# A minibinder at the surface of ribosomal protein uS8

The target, small ribosomal subunit protein uS8 from *Ureaplasma parvum* serovar 3: MYLDPIAELITKINNGRKAHKAEVSFATSKLKTAILELLVKEGYIKSYDIRPTENNKSETVVKLKYKNQTTSSINGFKQISKPGLRIYSTHLNLPKVLNGLGIAIITTSKGVMSDKQARKENVGGEVIAYVW

The starting design, a minibinder of 77 residues: DEREELLEKIEELLEQTEEKIEEFRRKGNKSITDQLRFIYHQLEVAYEVTENKIMPLKKMKNIFENLKKEFKKVIAQ

This is the structural model for those sequences.
Amino acid sequence: MYLDPIAELITKINNGRKAHKAEVSFATSKLKTAILELLVKEGYIKSYDIRPTENNKSETVVKLKYKNQTTSSINGFKQISKPGLRIYSTHLNLPKVLNGLGIAIITTSKGVMSDKQARKENVGGEVIAYVW
Amino acid sequence: DEREELLEKIEELLEQTEEKIEEFRRKGNKSITDQLRFIYHQLEVAYEVTENKIMPLKKMKNIFENLKKEFKKVIAQ
Repeated sequence: MYLDPIAELITKINNGRKAHKAEVSFATSKLKTAILELLVKEGYIKSYDIRPTENNKSETVVKLKYKNQTTSSINGFKQISKPGLRIYSTHLNLPKVLNGLGIAIITTSKGVMSDKQARKENVGGEVIAYVW
Repeated sequence: DEREELLEKIEELLEQTEEKIEEFRRKGNKSITDQLRFIYHQLEVAYEVTENKIMPLKKMKNIFENLKKEFKKVIAQ
């Protein structure tokens, strides 16, 4: 069990893509699901599905996306805010990843969105991760 | 070579940014500290992308120069 659910999601996706796995799985949560929706939308993963498990819990299964036989659609996925050091931005100071070639994942009052969408919506929030 | 030179420059700015993070943290300026932390993480991404040849070197030089400009702007606040 992971003490940090976002670290779990990021670690499993990173380990899976480096091992060229078709899928990775982890316990379901609303925040994880919102992050995965953004990753599908931005083209970083193929899809995800939520399945019931034995203990009245749910499991999320992520289908990883690859550009070719050796190259993941995700080049990197890095946690920014961690337990013990949460990092926030105003809409004016939202970070860019690789001059906009990647995205920052932001939790805002309007939901989980990319830095690009957060600028458009004029909202700030907690910077969860970078993906590129 | 040009790639190794860029990697060295990124490492130098990472060190400078880390020093400035601690400086502004001690001063109690959370806004500047957080902006510097974002720059630090962006530099880490730039290092990895440059090292692993994920993007053209010309593009990475431009990304680095923009991060360097942003660093200077943030510490001058």

The site spanned strands and loops of the target. The binder's second helix lay across it, with D34, R37 and F38 against target I87, H41 and Q42 against target Y130, and V45 and V49 against target L98 and W132. Binder E44 formed a salt bridge with target K78, while the third helix met the target loop carrying L98 and N99.

All structures and changes in binding were computed, with none measured in the laboratory. Each trial made one edit to the best design so far and was compared with it.

## The L98 loop and the surface from K78 to I87

Trial 1 made A46S in the second helix and left computed binding about the same. Alanine had only grazed target L98, and serine did likewise. A small side chain at this margin could apparently carry a hydroxyl without cost or benefit. The starting design remained the best so far.

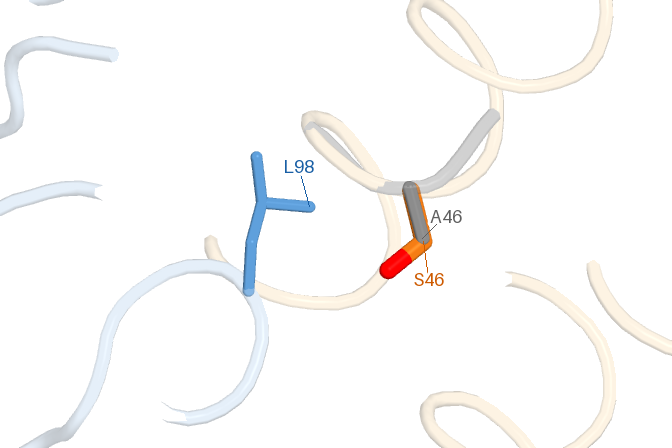
Binder edit A46S beside target L98, with the old side chain in gray, the new one in orange and the target residue in blue. Only one of the repeated predictions is pictured each time, with dashes for its possible hydrogen bonds; the discussion ignores those that don't recur across predictions.

Trial 2, H41K in the same helix, was predicted to bind far more weakly. Histidine had rested against target K78, I80 and Y130. Lysine still met I80 and Y130, but brought its positive charge close to K78. Repulsion probably added to the cost of losing the ring's fit, and H41 stayed.

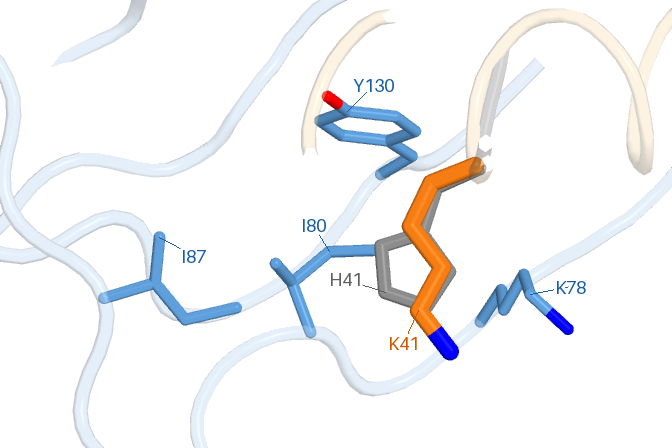
Binder edit H41K with target K78, I80, I87 and Y130.

In trial 3, M60V in the third helix was predicted to be harmless. Methionine had brushed target L98, whereas the shorter valine made no lasting contact, and binder M55 also parted from target L101. Neither contact seemed to contribute much in this design. With no gain, the edit was not kept.

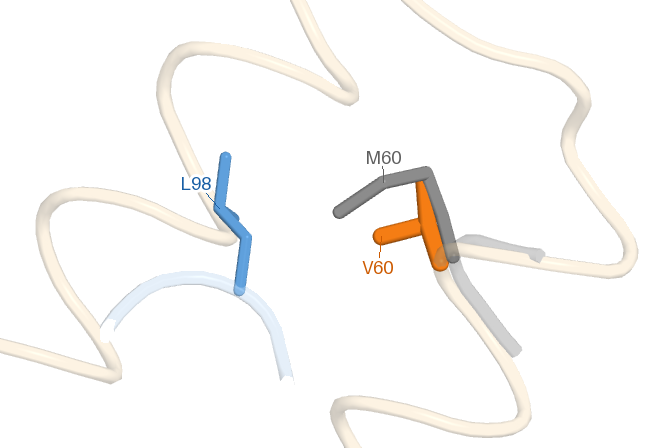
Binder edit M60V with target L98.

Trial 4 returned to position 41 with H41L, and computed binding went down sharply. Leucine kept the contact with target I80 but lost those with K78 and Y130. Since an uncharged replacement fared badly too, repulsion could not be the whole explanation at this position. Histidine's flat, polar ring probably suited the mixed charged and aromatic surroundings, and it was retained.

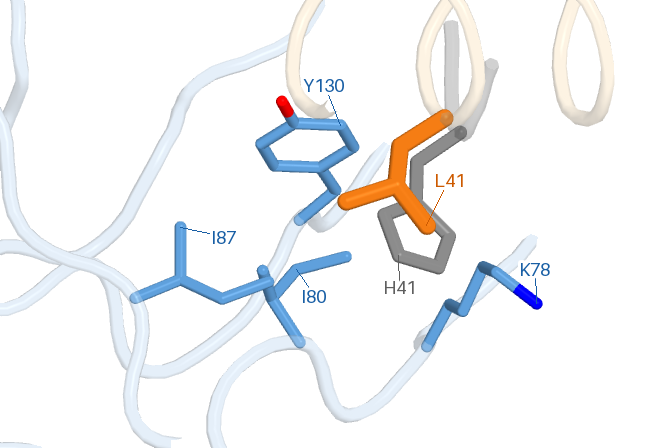
Binder edit H41L among target K78, I80, I87 and Y130.

Trial 5, R37K in the second helix, ranked lower. Arginine had lain against target L85 and I87, while lysine reached only I87. The charge was unchanged, which suggested that arginine's length and broad guanidinium group were useful for covering these nonpolar residues. The edit was dropped.

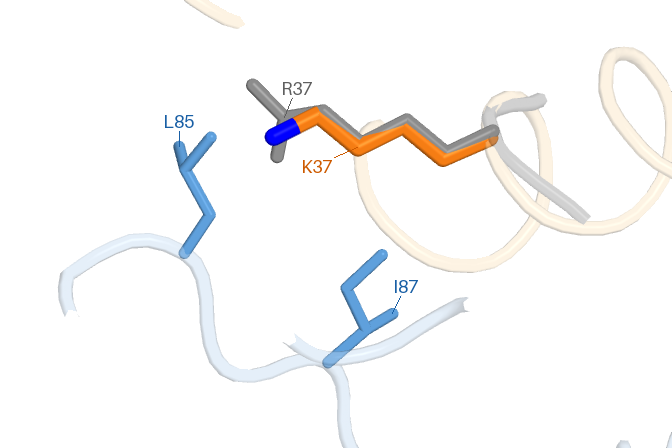
Binder edit R37K beside target L85 and I87.

## The third helix and target N99

With I63V in trial 6, the modelled interaction got stronger. Valine, one carbon smaller than isoleucine, kept the contacts with target L98 and N99, and binder M60 now settled against L98. The smaller side chain may have let the third helix sit more snugly on this loop. V63 was carried forward in the best design so far.

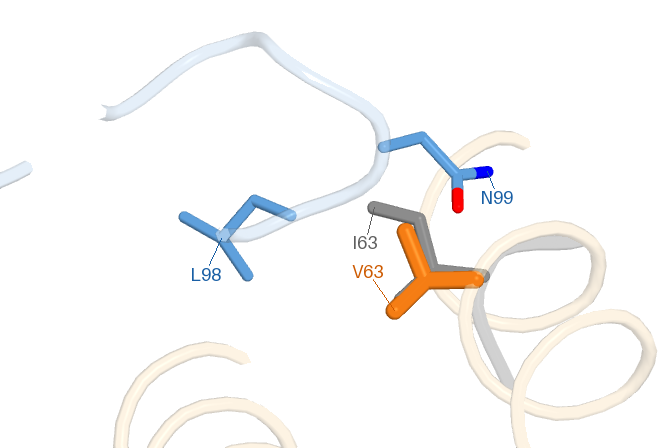
Binder edit I63V with target L98 and N99.

Trial 7 made N66L, a turn further along, and the design ranked far lower. Asparagine had both touched target N99 and formed a hydrogen bond with it. Leucine stayed in contact, but its side chain could not form that bond, and binder V63 lost N99 as well. The target's amide appeared to need a polar partner, and N66 stayed.

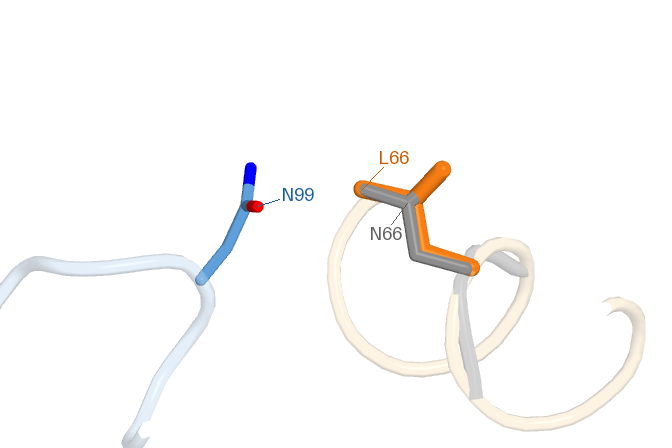
Binder edit N66L beside target N99.

## The ends of the second helix and the adjoining loop

In trial 8, D34I near the start of the second helix was predicted to be harmful. Aspartate had sat against target I87, whereas isoleucine only skimmed I87 and Y88. Binder R37 lost target I87, and binder F38 lost both target Y88 and its backbone hydrogen bond to target Y130. The branched side chain may have unseated this end of the helix. D34 was retained.

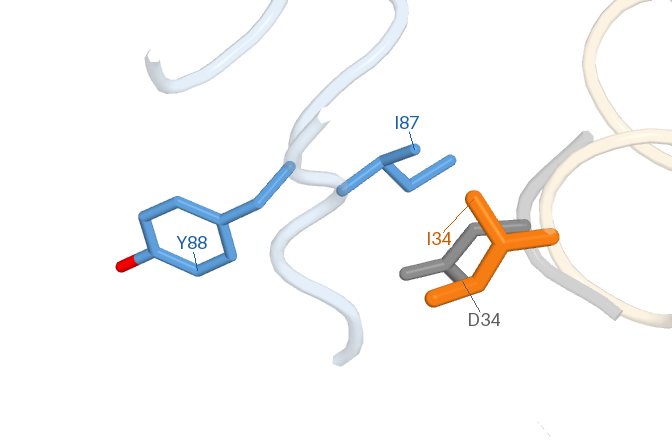
Binder edit D34I with target I87 and Y88.

Trial 9, K53G in the loop after the second helix, ranked about level with the best design so far. Neither lysine nor glycine made a persistent contact with the target, consistent with a position that contributed little to recognition. The edit was not carried forward.

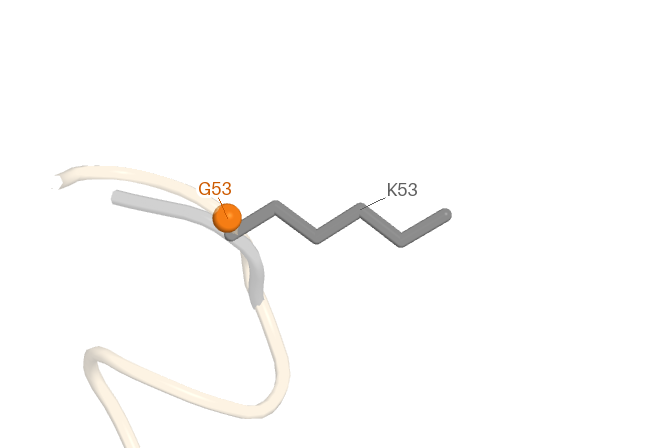
Binder edit K53G, with no target residue near enough to be drawn.

Computed binding went down steeply with V49D, the edit in trial 10. Valine, at the far end of the second helix, had covered target L98 and W132. Aspartate hardly reached either, and the distant backbone hydrogen bond from binder F38 to target Y130 disappeared. A carboxylate is costly to remove from water, and this nonpolar patch probably offered little in return. V49 stayed.

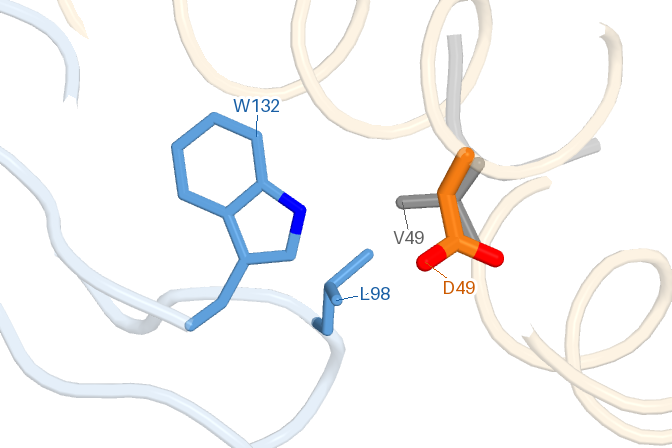
Binder edit V49D beside target L98 and W132.

## The margins of target L98 and W132

Trial 11, A46F, was predicted to bind much more weakly. Despite its size, phenylalanine touched target L98 as lightly as alanine had, while binder M60 lost its hold on that residue. Together with the tolerated serine, this suggested that position 46 had room only for a small side chain. Alanine was kept.

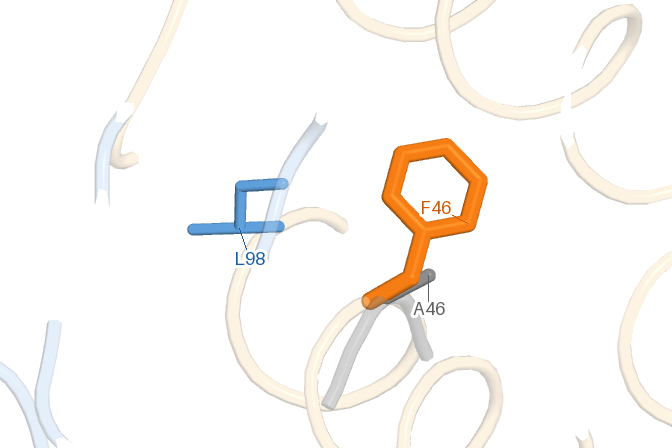
Binder edit A46F with target L98.

Trial 12 placed E48W in the second helix, and the modelled interaction got far weaker. Glutamate and tryptophan both made only glancing contact with target N75 and W132, so the contacts did not explain the result. The edit was discarded.

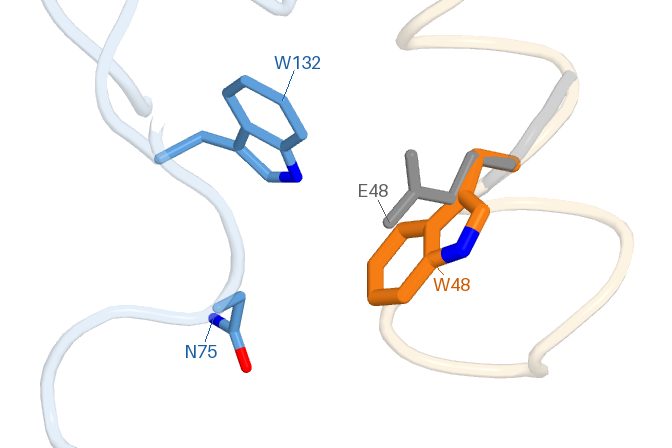
Binder edit E48W with target N75 and W132.

## The surface around target Y130

In trial 13, Q42W in the middle of the second helix ranked far lower. Glutamine had rested on target Y130. Tryptophan kept that contact, added a hydrogen bond to it and reached target L98, L101, G102 and I103. Elsewhere, binder V49 gained target L101, and binder N66 and L67 gained target V97. However, binder H41 lost target K78, and binder V45 and V49 both lost target L98. The bulky ring seemed to have rearranged the interface at the expense of more valuable contacts, and it was not kept.

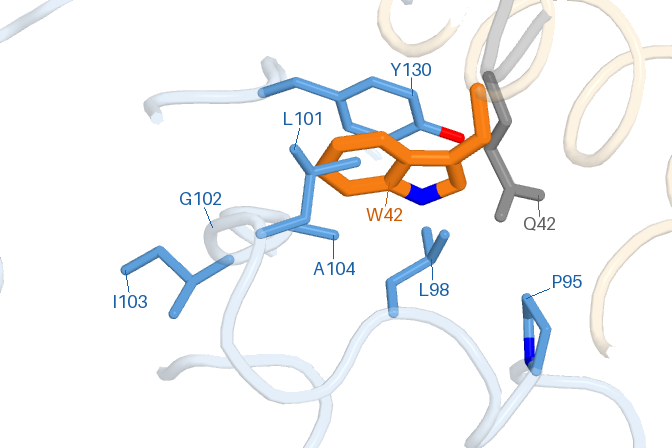
Binder edit Q42W among target P95, L98, L101, G102, I103, A104 and Y130.

Trial 14 made Q42L at the same position, and computed binding went up. Leucine preserved glutamine's contact with target Y130 and added target V97, with no losses elsewhere. A nonpolar side chain of about glutamine's size probably matched these hydrophobic neighbors without the disruption seen with tryptophan. L42 joined V63 in the best design so far.

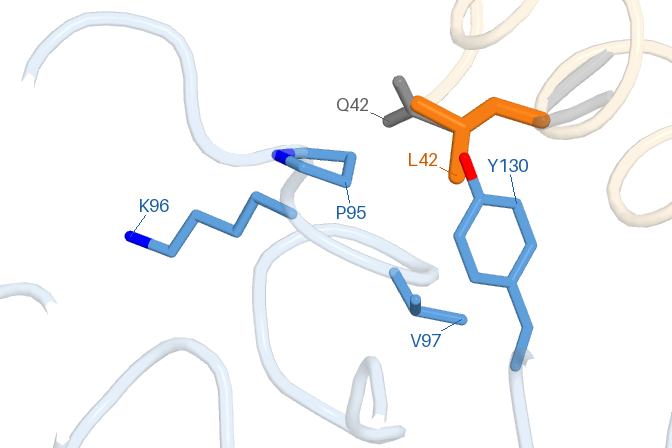
Binder edit Q42L with target P95, K96, V97 and Y130.

Trial 15, F38L one turn earlier in the helix, was predicted to bind more tightly. Phenylalanine had touched target I80, I87, Y88, S89, P95 and V127. Leucine retained only I87 and V127, along with the backbone hydrogen bond to target Y130. Meanwhile, binder D34 gained a hydrogen bond to the backbone of target Y88, and binder L42 reached target P95. Removing the ring may have allowed these neighbors to fit more closely. L38 was carried forward.

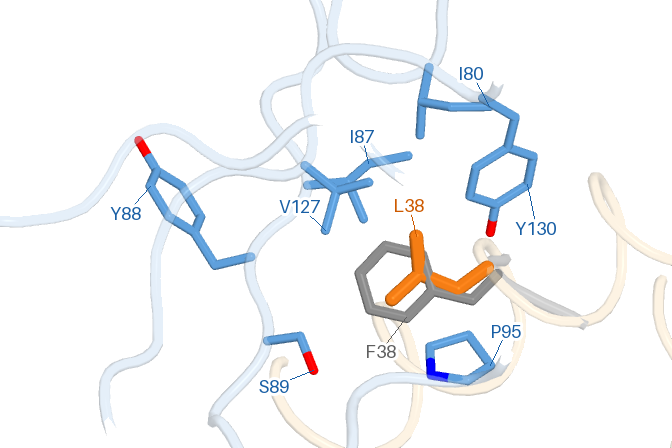
Binder edit F38L among target I80, I87, Y88, S89, P95, V127 and Y130.

In trial 16, V45W in the second helix was predicted to be very harmful. Valine had sat against target L98 and W132. Tryptophan kept both and spread onto target G76, F77, K78, V97, Y130 and V131, while binder M55 gained target W132. Yet binder V49, M55 and M60 all came away from target L98. As at position 42, a large ring probably displaced the surrounding packing. V45 stayed.

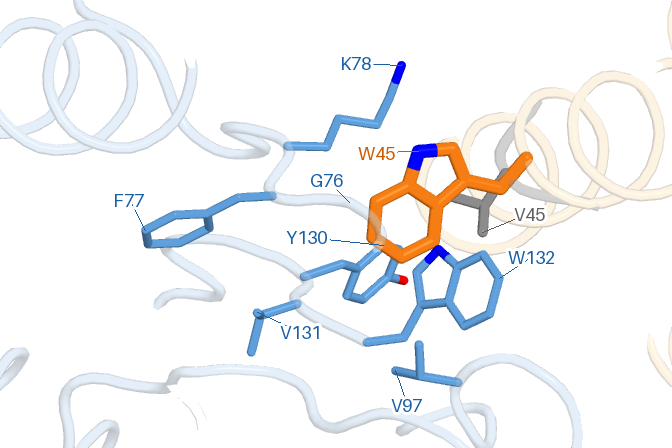
Binder edit V45W among target G76, F77, K78, V97, Y130, V131 and W132.

## The rim along target L98 to L101

Trial 17 made M55G in the loop between the second and third helices, and the modelled interaction was essentially unchanged. Methionine had lain against target L98 and L101, while glycine had no stable contact. That packing was apparently dispensable, but removing it brought no advantage, and M55 remained.

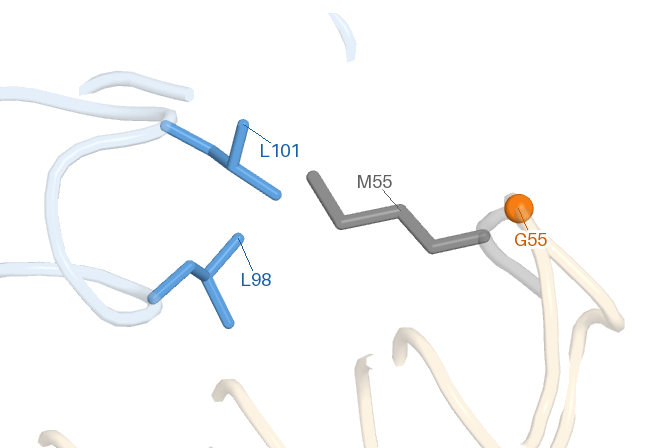
Binder edit M55G with target L98 and L101.

Trial 18, N62Q in the third helix, left computed binding about where it was. Both amides only brushed target N99, so the longer side chain seemed to find nothing new to engage. The edit was not kept.

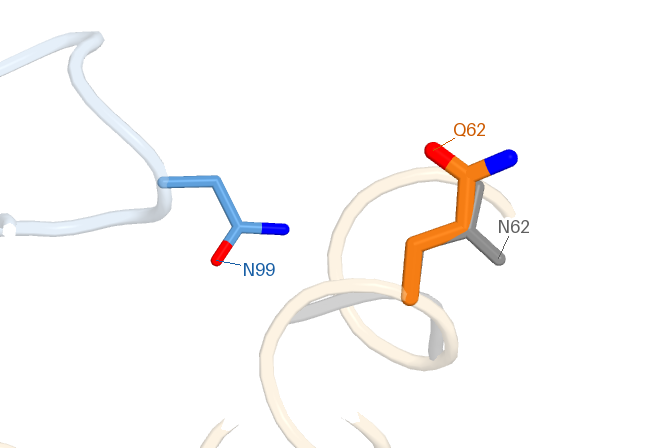
Binder edit N62Q beside target N99.

## The interface as a whole

The best design overall combined F38L, Q42L and I63V. It ranked far higher than the start, and its interface was predicted with confidence.

Its sequence: DEREELLEKIEELLEQTEEKIEEFRRKGNKSITDQLRLIYHLLEVAYEVTENKIMPLKKMKNVFENLKKEFKKVIAQ

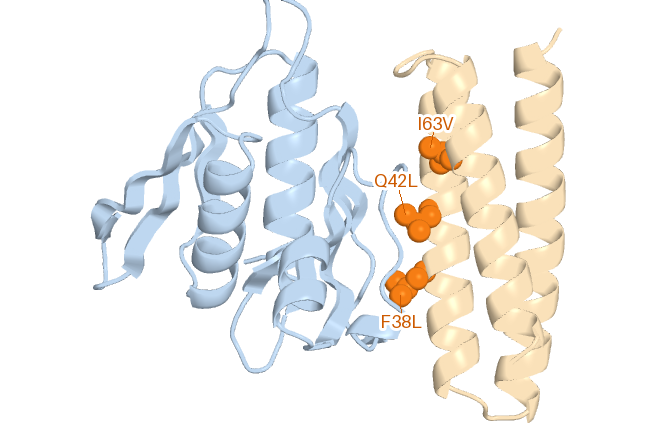
The final complex, with the target in pale blue, the binder in pale orange and the side chains changed by F38L, Q42L and I63V as orange spheres.

The predictions favored moderately sized nonpolar side chains along the binder's second helix: leucine at 38 against target I87 and V127, leucine at 42 against target P95, V97 and Y130, and valines at 45 and 49 against target L98 and W132. On the third helix, they preferred valine to isoleucine at 63, beside target L98 and N99.

They also favored particular polar residues on the binder: histidine at 41 against target K78, I80 and Y130, asparagine at 66 bonded to target N99, arginine at 37 across target L85 and I87, and aspartate at 34 by the backbone of target Y88. The edits tried at binder positions 53, 55, 60 and 62 made little difference, as did serine at 46.

The changes to avoid, by these predictions, were a positive charge at 41 next to target K78, a negative charge at 49 on the nonpolar patch, hydrophobic replacements at 34, 41 or 66, and large aromatic rings at 42, 45, 46 or 48. In the models, this surface rewarded side chains that fitted while leaving their neighbors' contacts intact.